Reading the Interface Between a Minibinder and a CI Repressor

The surface this binder covers is mostly helical, with oily side chains lying among charged ones and short loops alongside. It belongs to the target, a CI repressor from Paracoccaceae, shown as a sequence that may be just one domain. The binder is an 85-residue helical miniprotein.

Target sequence: MSYVAKIIAVFGGVRPMARTIGQPVSTVQSWKDRESIPDECKVEVLLCANRLGLGIVREDFFPTLPEDQQGAA

Starting binder: MSEAERFEELLRKQQGRPSSAIIRIVLEKLKEKGKLSDEEILEVLRQSFRKYLERKGIEYDEEIYDDFLEYQVAIYQRALEELQQ

Here is the predicted structure of the unmutated complex.
């Protein structure tokens, strides 16, 4: 399951997610089909999820990071 | 393949999906300065993402937004390093 599909499932599906974040259904469906969310849209999704208290975190949008990248934080 | 296309592909390997505007601005600054610091990349991303969120009428949460951008900066630095090899 792609990271996009996991995020969509947290929102309750393509249609609920689209309604919640204010994007067209076709746009969210495209993200699912492409398994890719535009970078600016990732920020929008994360901010929306946090306002709703959903369990989505920054790490959900990125691959497992090398220890040196994560260690720099 | 163009430098911009290669940079985009290098970012895509890290689940990045940048706008063409960000690609253009980052590569222009790279050509001008030869190397970009973390803060220079962060400023480009802040400007672009802030404009996007403002256009959408979305108020950003500075704590979450800056935390997210730290990951983005790291991905950009890796891609730029590989691009310049």

All structures here are computed, and every effect on binding is judged from a predicted interface, not measured. Each mutant is built on the incumbent, the best design so far, and compared with it. Substitutions always refer to the binder.

Is the R17V/D61H mutant predicted to bind better than the incumbent, worse, or the same? Worse. Loop residue R17 hydrogen-bonds to the backbone of target S36. Valine loses that bond but keeps the main-chain bonds to target D39 and escapes the like charge of target R34. H61 gives up a faint contact with target L47. Arginine's reach may be worth some repulsion, though either substitution could be responsible.

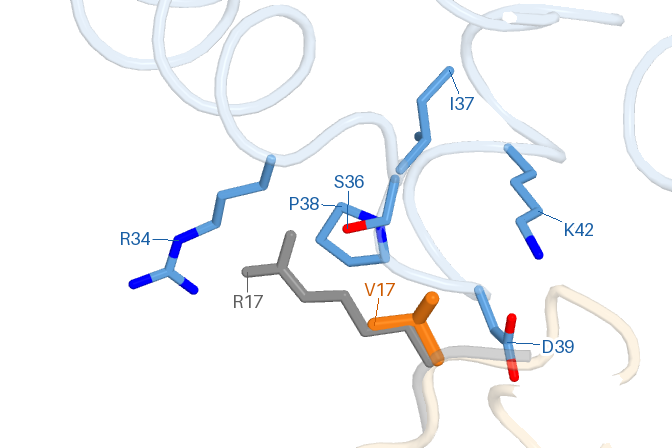
R17V near target R34, S36 and D39, with the old side chain gray, the new one orange and target residues blue. Dashes in these pictures mark polar contacts in a single prediction; only those that persist from model to model count as bonds in the text.

Does predicted binding get worse or better with S19E/Y71M? Much worse, and the binder cannot be placed reliably. Y71, in helix 4, had hydrogen-bonded to target R58 and rested against target F62 and L65. Methionine lacks its ring and hydroxyl, while E19 puts an acid where serine grazed target E40, inviting repulsion.

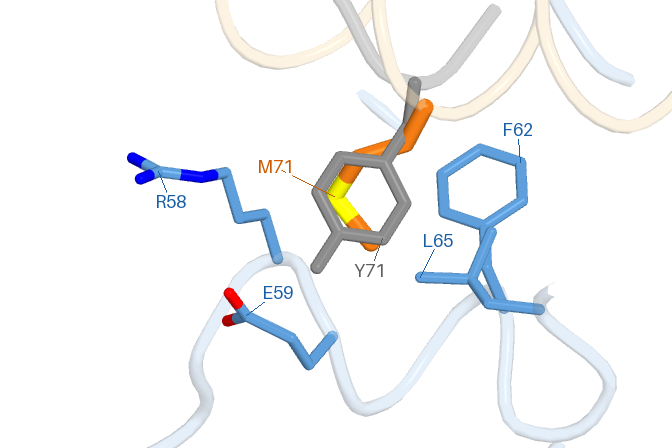
Y71M beside target R58, E59, F62 and L65.

Does Q15M/Q72E improve predicted binding? No, it is a large regression, with no dependable docking. Loop residue Q15 had hydrogen-bonded to the backbone of target F61, which methionine's side chain cannot do. In helix 4, Q72 had hydrogen-bonded to target D39, so glutamate plausibly turns a partnership into a clash of negative charges.

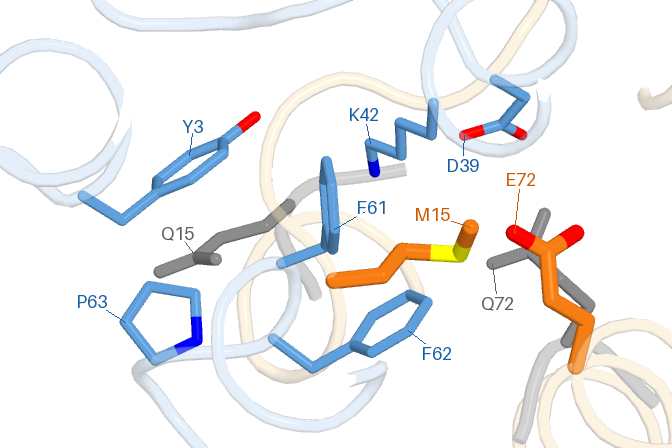
Q15M/Q72E among target Y3, D39, K42, F61 and F62.

Is Q15F/P18Y expected to be a stronger or weaker binder than the incumbent? Far weaker, and again its position is uncertain. Q15 sat against target Y3, F62 and P63, and P18 skimmed target D39. Two bulky rings may overcrowd this loop, which also loses proline's rigidity.

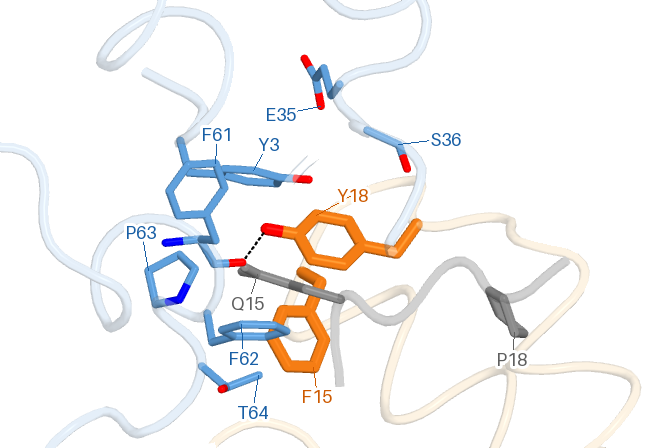
Q15F/P18Y near target Y3, S36, F62 and P63.

Should E59P/F68D bind better, worse, or the same? Far worse by prediction, with no trustworthy arrangement of the pair. F68, in helix 4, had nestled among target K42, V43, L46, R58, F61 and F62. A small charged aspartate is a poor filling for that largely greasy hollow. E59 only brushed target L47, but proline could also distort its loop.

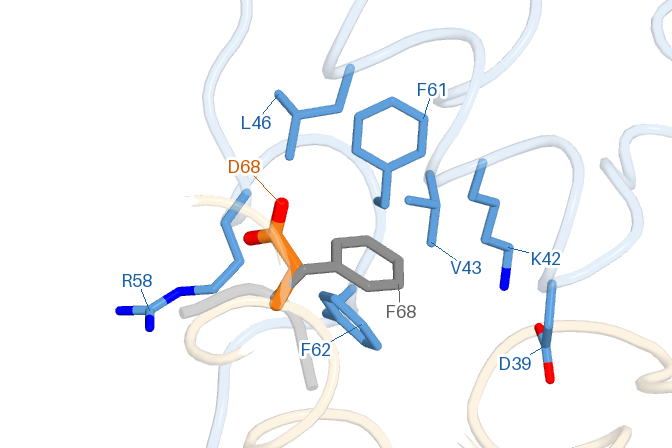
F68D, laid onto the earlier design's pose, amid target V43, L46, F61 and F62.

Which way does modelled binding move with K56R/Y65F? It gets much better. K56, in helix 3, hardly reached the target. Arginine's broad, charged tip forms a salt bridge with target E44 and hydrogen-bonds to the backbone of target I21 and G22. F65 keeps tyrosine's contact with target V43, and binder Y60 now meets target L47. The arginine is the likelier explanation, though it is not tested alone. Both substitutions enter the incumbent.

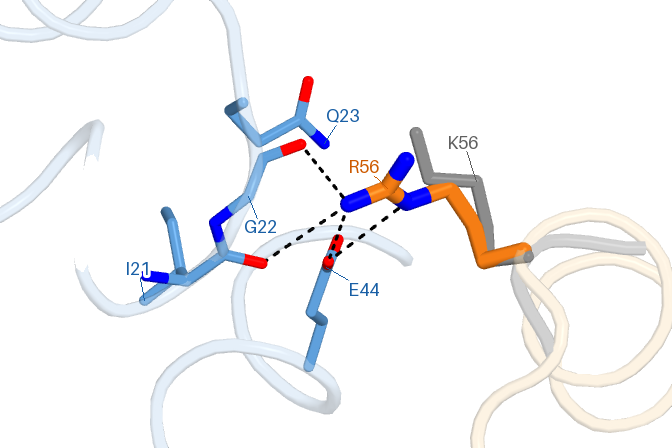
K56R with target I21, G22, Q23 and E44.

Is R17D/Y76K a predicted improvement? No, a severe setback. Aspartate removes the like-charge pairing with target R34 and hydrogen-bonds to target S36, while K76 gains a salt bridge with target D39. But position 17 loses its main-chain bonds to D39, and binder Q15 loses its own to target K42. The attractive charges apparently cannot make up for a dislodged loop.

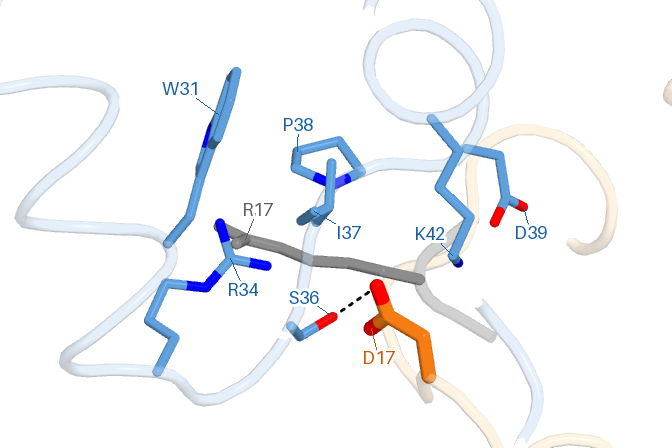
R17D near target R34, S36, P38 and D39.

Is K13L/I58F modelled as stronger or weaker than the incumbent? Weaker. L13 drops a marginal contact with target T64. Loop residue I58 touched target E44, and phenylalanine extends to target L47 and C48 as well. Meanwhile binder I64 loses target L46 and N50, so the larger ring may be nudging its neighbors away.

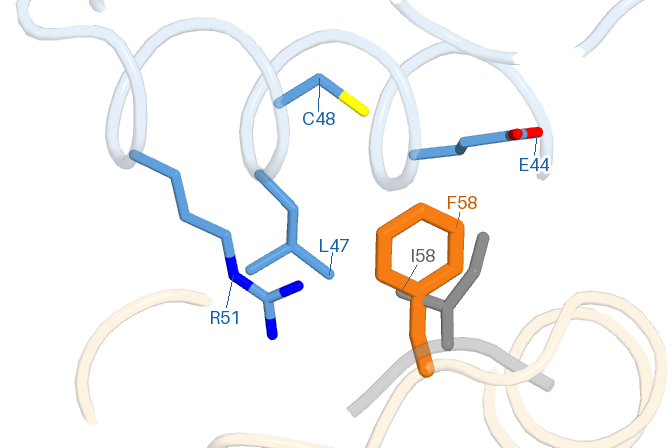
I58F beside target E44, L47 and C48.

Does S48F/Q72F come out better, worse, or the same in predicted binding? Better. F72 surrenders glutamine's hydrogen bond to target D39 but spreads across target D39, K42, V43 and F62, where an oily ring plausibly suits the exposed carbon surface. In helix 3, F48 trades a hydrogen bond to target E40 for a light touch. The credit cannot be divided, and both substitutions are carried forward.

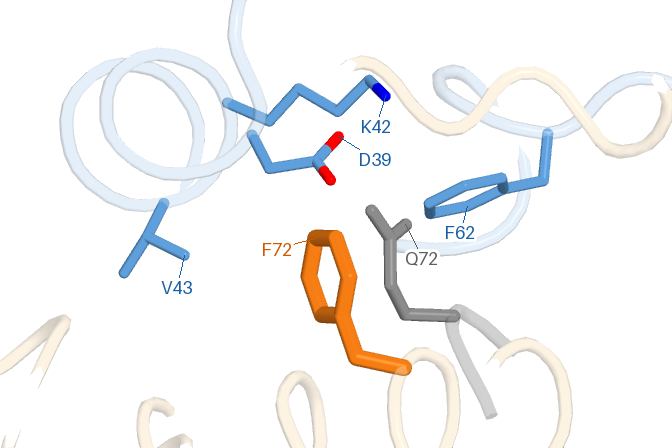
Q72F against target D39, K42, V43 and F62.

Is binding expected to get worse or better with I22L/Y52H? Most likely neither. Position 22 has no lasting target contact with either side chain. In helix 3, Y52 hydrogen-bonds to target Q23 and E44. The shorter histidine loses Q23 but keeps the E44 bond and still leans on target E40, which seems sufficient. The incumbent stays.

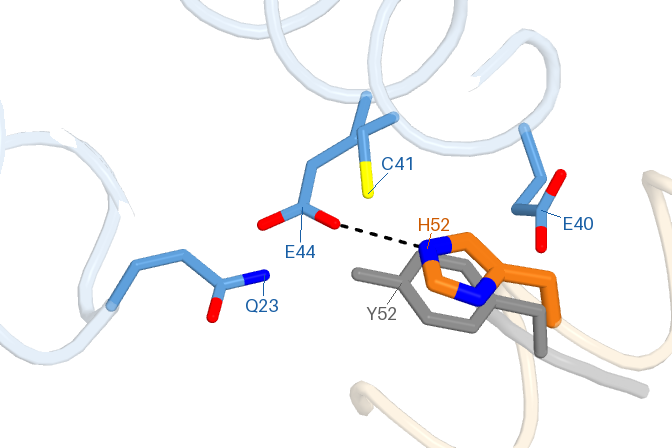
Y52H with target Q23, E40 and E44.

Does Q15G/Y71L represent an improvement in computed binding? Yes, and both substitutions join the incumbent. G15 loses contact with target F62 but retains the main-chain bond to target K42. L71 stays against target R58 while giving up target F62 and a hydrogen bond to target E59. These losses do not explain the gain, although glycine might let the loop settle more comfortably.

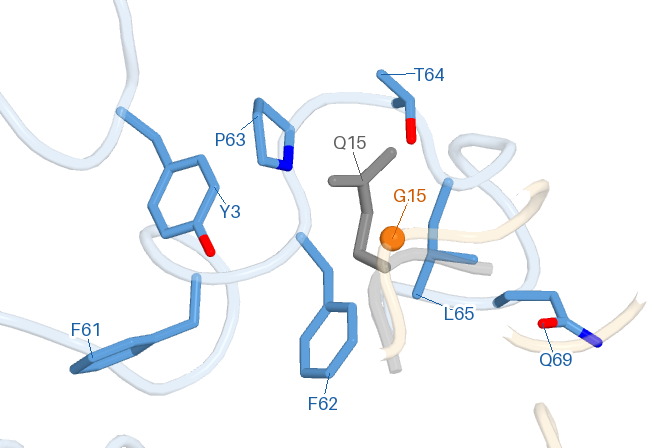
Q15G near target Y3, F61, F62 and P63.

Would Y52H/I64G bind more strongly or more weakly? More weakly, the prediction says. H52 again keeps target E44 and loses Q23. I64, in helix 4, had covered target L47 and N50, whereas glycine scarcely reaches L47 and tends to loosen helices. Since the histidine was tolerated before, suspicion falls on the glycine.

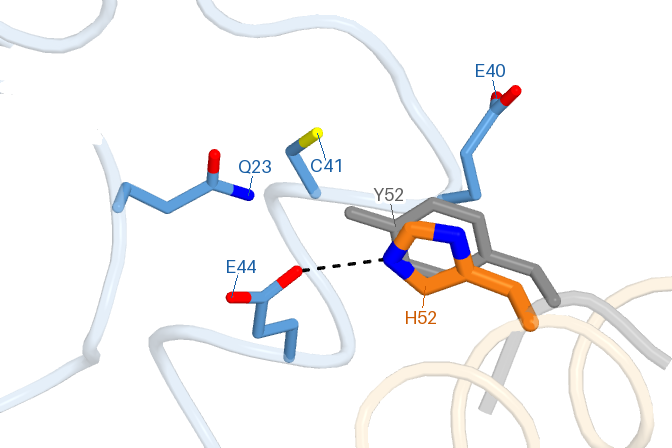
Y52H beside target Q23, E40, C41 and E44.

Is L71D/F72Y better, worse, or unchanged in predicted binding? Far worse. D71 turns leucine's contact with target R58 into a salt bridge, and Y72 adds hydrogen bonds to target D39 and K42. However, binder D67 loses its main-chain bond to R58, and binder L53 loses target V43. Polar groups must shed water to bind, and here the new bonds may not repay that cost.

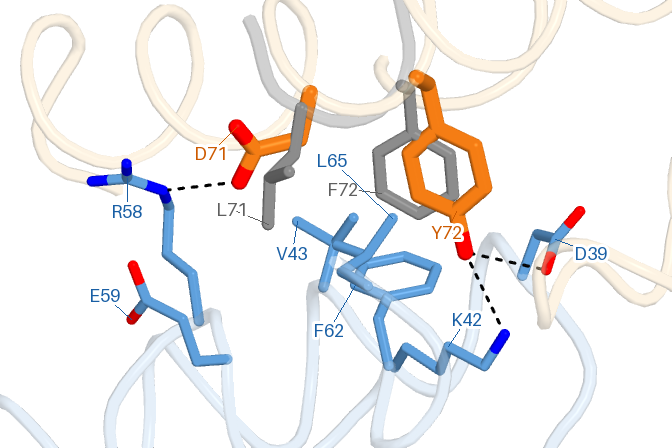
L71D/F72Y among target D39, K42, R58 and F62.

Does modelled binding rise or fall with Y52H/I64V? Most likely neither, so nothing is carried forward. H52 behaves as before, and valine preserves isoleucine's contacts with target L47 and N50. Set beside the glycine mutant, which also has H52, this suggests that position 64 needs some hydrophobic bulk and that valine supplies enough.

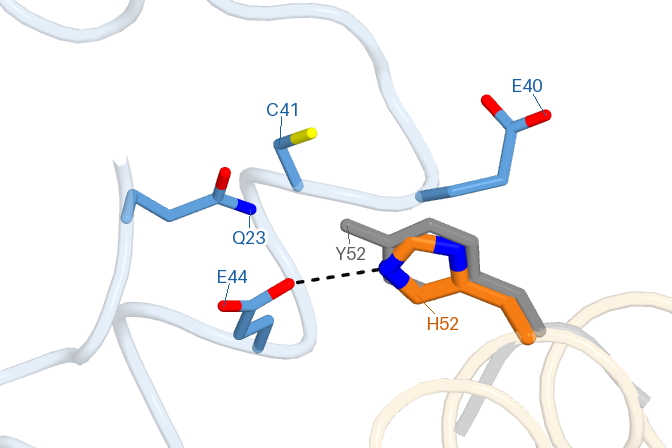
Y52H near target Q23, E40 and E44.

Does Q14R/Y52H improve on the incumbent? No, predicted binding is about level. Q14, in helix 1, only skirted target F62, T64, L65 and Q69. Arginine settles against L65 without finding a charged partner, and H52 once more holds target E44. This peripheral contact seems to add little.

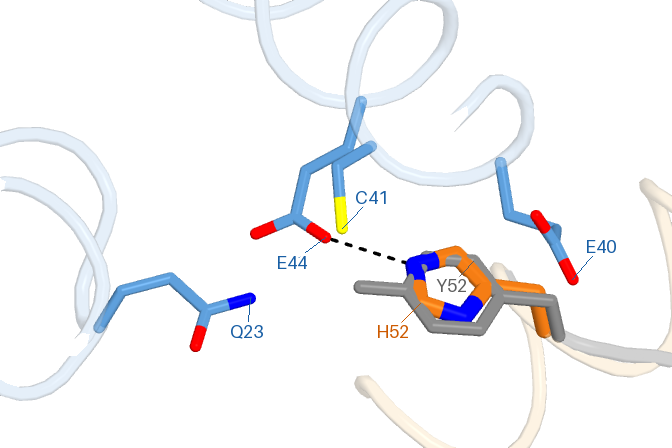
Y52H alongside target Q23, E40, C41 and E44.

Is F65A/A74E a stronger or weaker binder by prediction? Neither, it is roughly on par and is not kept. In helix 4, alanine reduces the contact of F65 with target V43 to a graze, while position 74 stays at the fringe of target Q69. The ring at 65 appears dispensable.

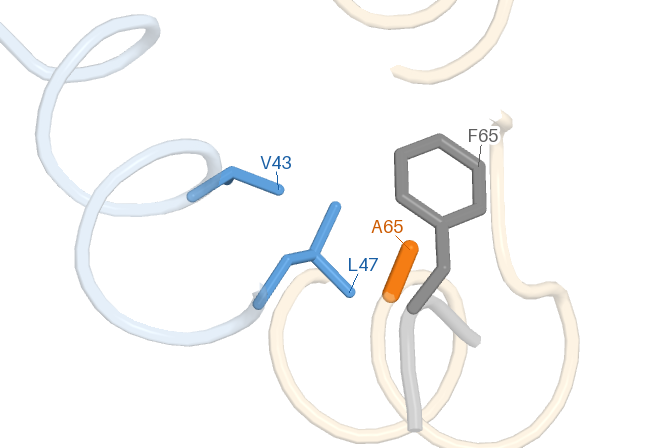
F65A beside target V43 and L47.

Should R12K/F65H be better, worse, or the same in modelled binding? Worse. K12, in helix 1, no longer sits close to the like charge of target R34. H65 touches target V43 and L47 and hydrogen-bonds to the V43 backbone, but binder L53 and Y60 both lose L47. As alanine was tolerated, a polar ring intruding on this oily patch is a likelier problem than the loss of phenylalanine.

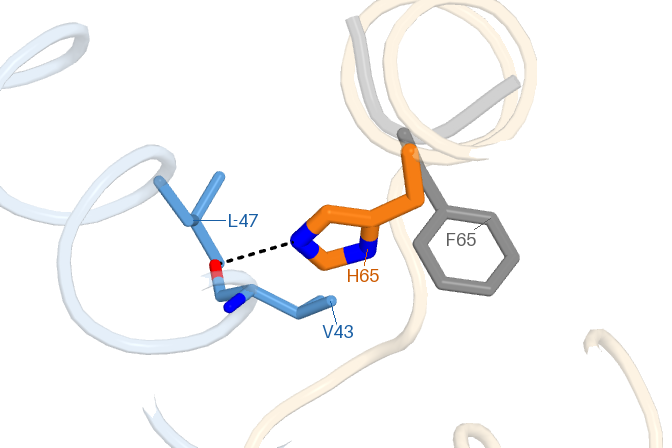
F65H against target V43 and L47.

Does R12K/I75L make predicted binding worse or better? Probably neither, and the incumbent remains. K12 again has no persistent target contact. In helix 4, L75 keeps isoleucine's contact with target F62 but loses target L65. With lysine tolerated here, the previous decline points more clearly to H65.

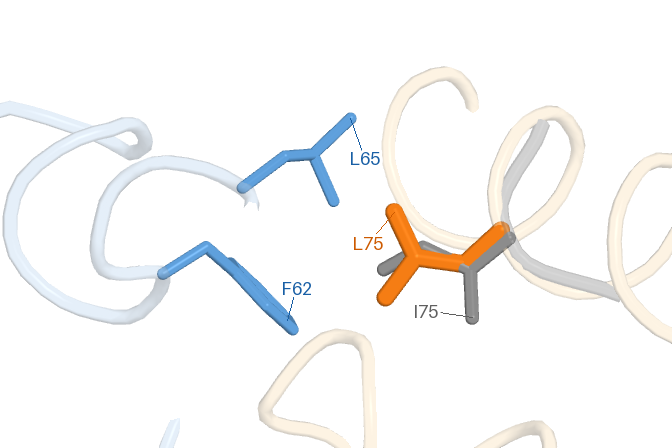
I75L with target F62 and L65.

Is E70I/F72V an improvement in expected binding? No, it is about even and is not adopted. I70 loses a slight contact with target R58. Valine at 72 leaves target D39 and only just reaches target F62, while binder L71 picks up F62, perhaps compensating. A large ring at 72 thus seems optional.

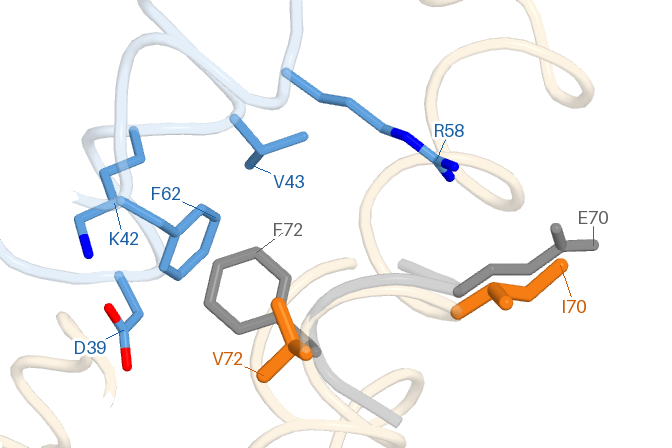
E70I/F72V near target D39, R58 and F62.

The best design overall is Q15G/S48F/K56R/Y65F/Y71L/Q72F. It is predicted to bind far better than the starting binder, and its interface is modelled with confidence.

Final binder: MSEAERFEELLRKQGGRPSSAIIRIVLEKLKEKGKLSDEEILEVLRQFFRKYLERRGIEYDEEIFDDFLELFVAIYQRALEELQQ

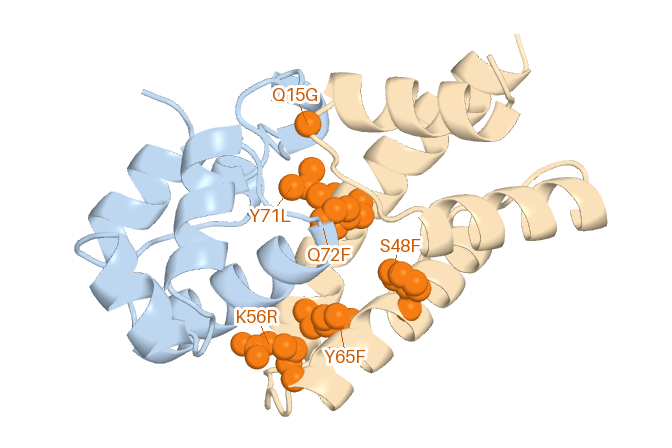
The whole final complex, with the target pale blue, the binder pale orange and side chains that differ from the start as orange spheres.

The predictions favor a hydrophobic center over target V43, L46, L47 and F62. Binder F68 fills the hollow there, supported by F49 and L53, which are never varied, and by isoleucine or valine at 64. Nonpolar side chains suit 65, 72 and 75, and the first two can be small. Leucine serves at 71.

Around that center, the favored designs have arginine at 56 to reach target E44 and the nearby backbone, tyrosine or histidine at 52 to hydrogen-bond with E44, and the original D67 paired with target R58. The binder's loop does best with glycine at 15 and arginine at 17, its main chain bonded to target K42 and D39.

Although paired substitutions leave individual blame uncertain, the predictions argue against acids at 17, 19, 68, 71 and 72, bulky replacements at 15, 18 and 58, glycine at 64 and histidine at 65. They also warn that a new salt bridge or hydrogen bond can be a poor trade when the existing packing or backbone pairing is disturbed.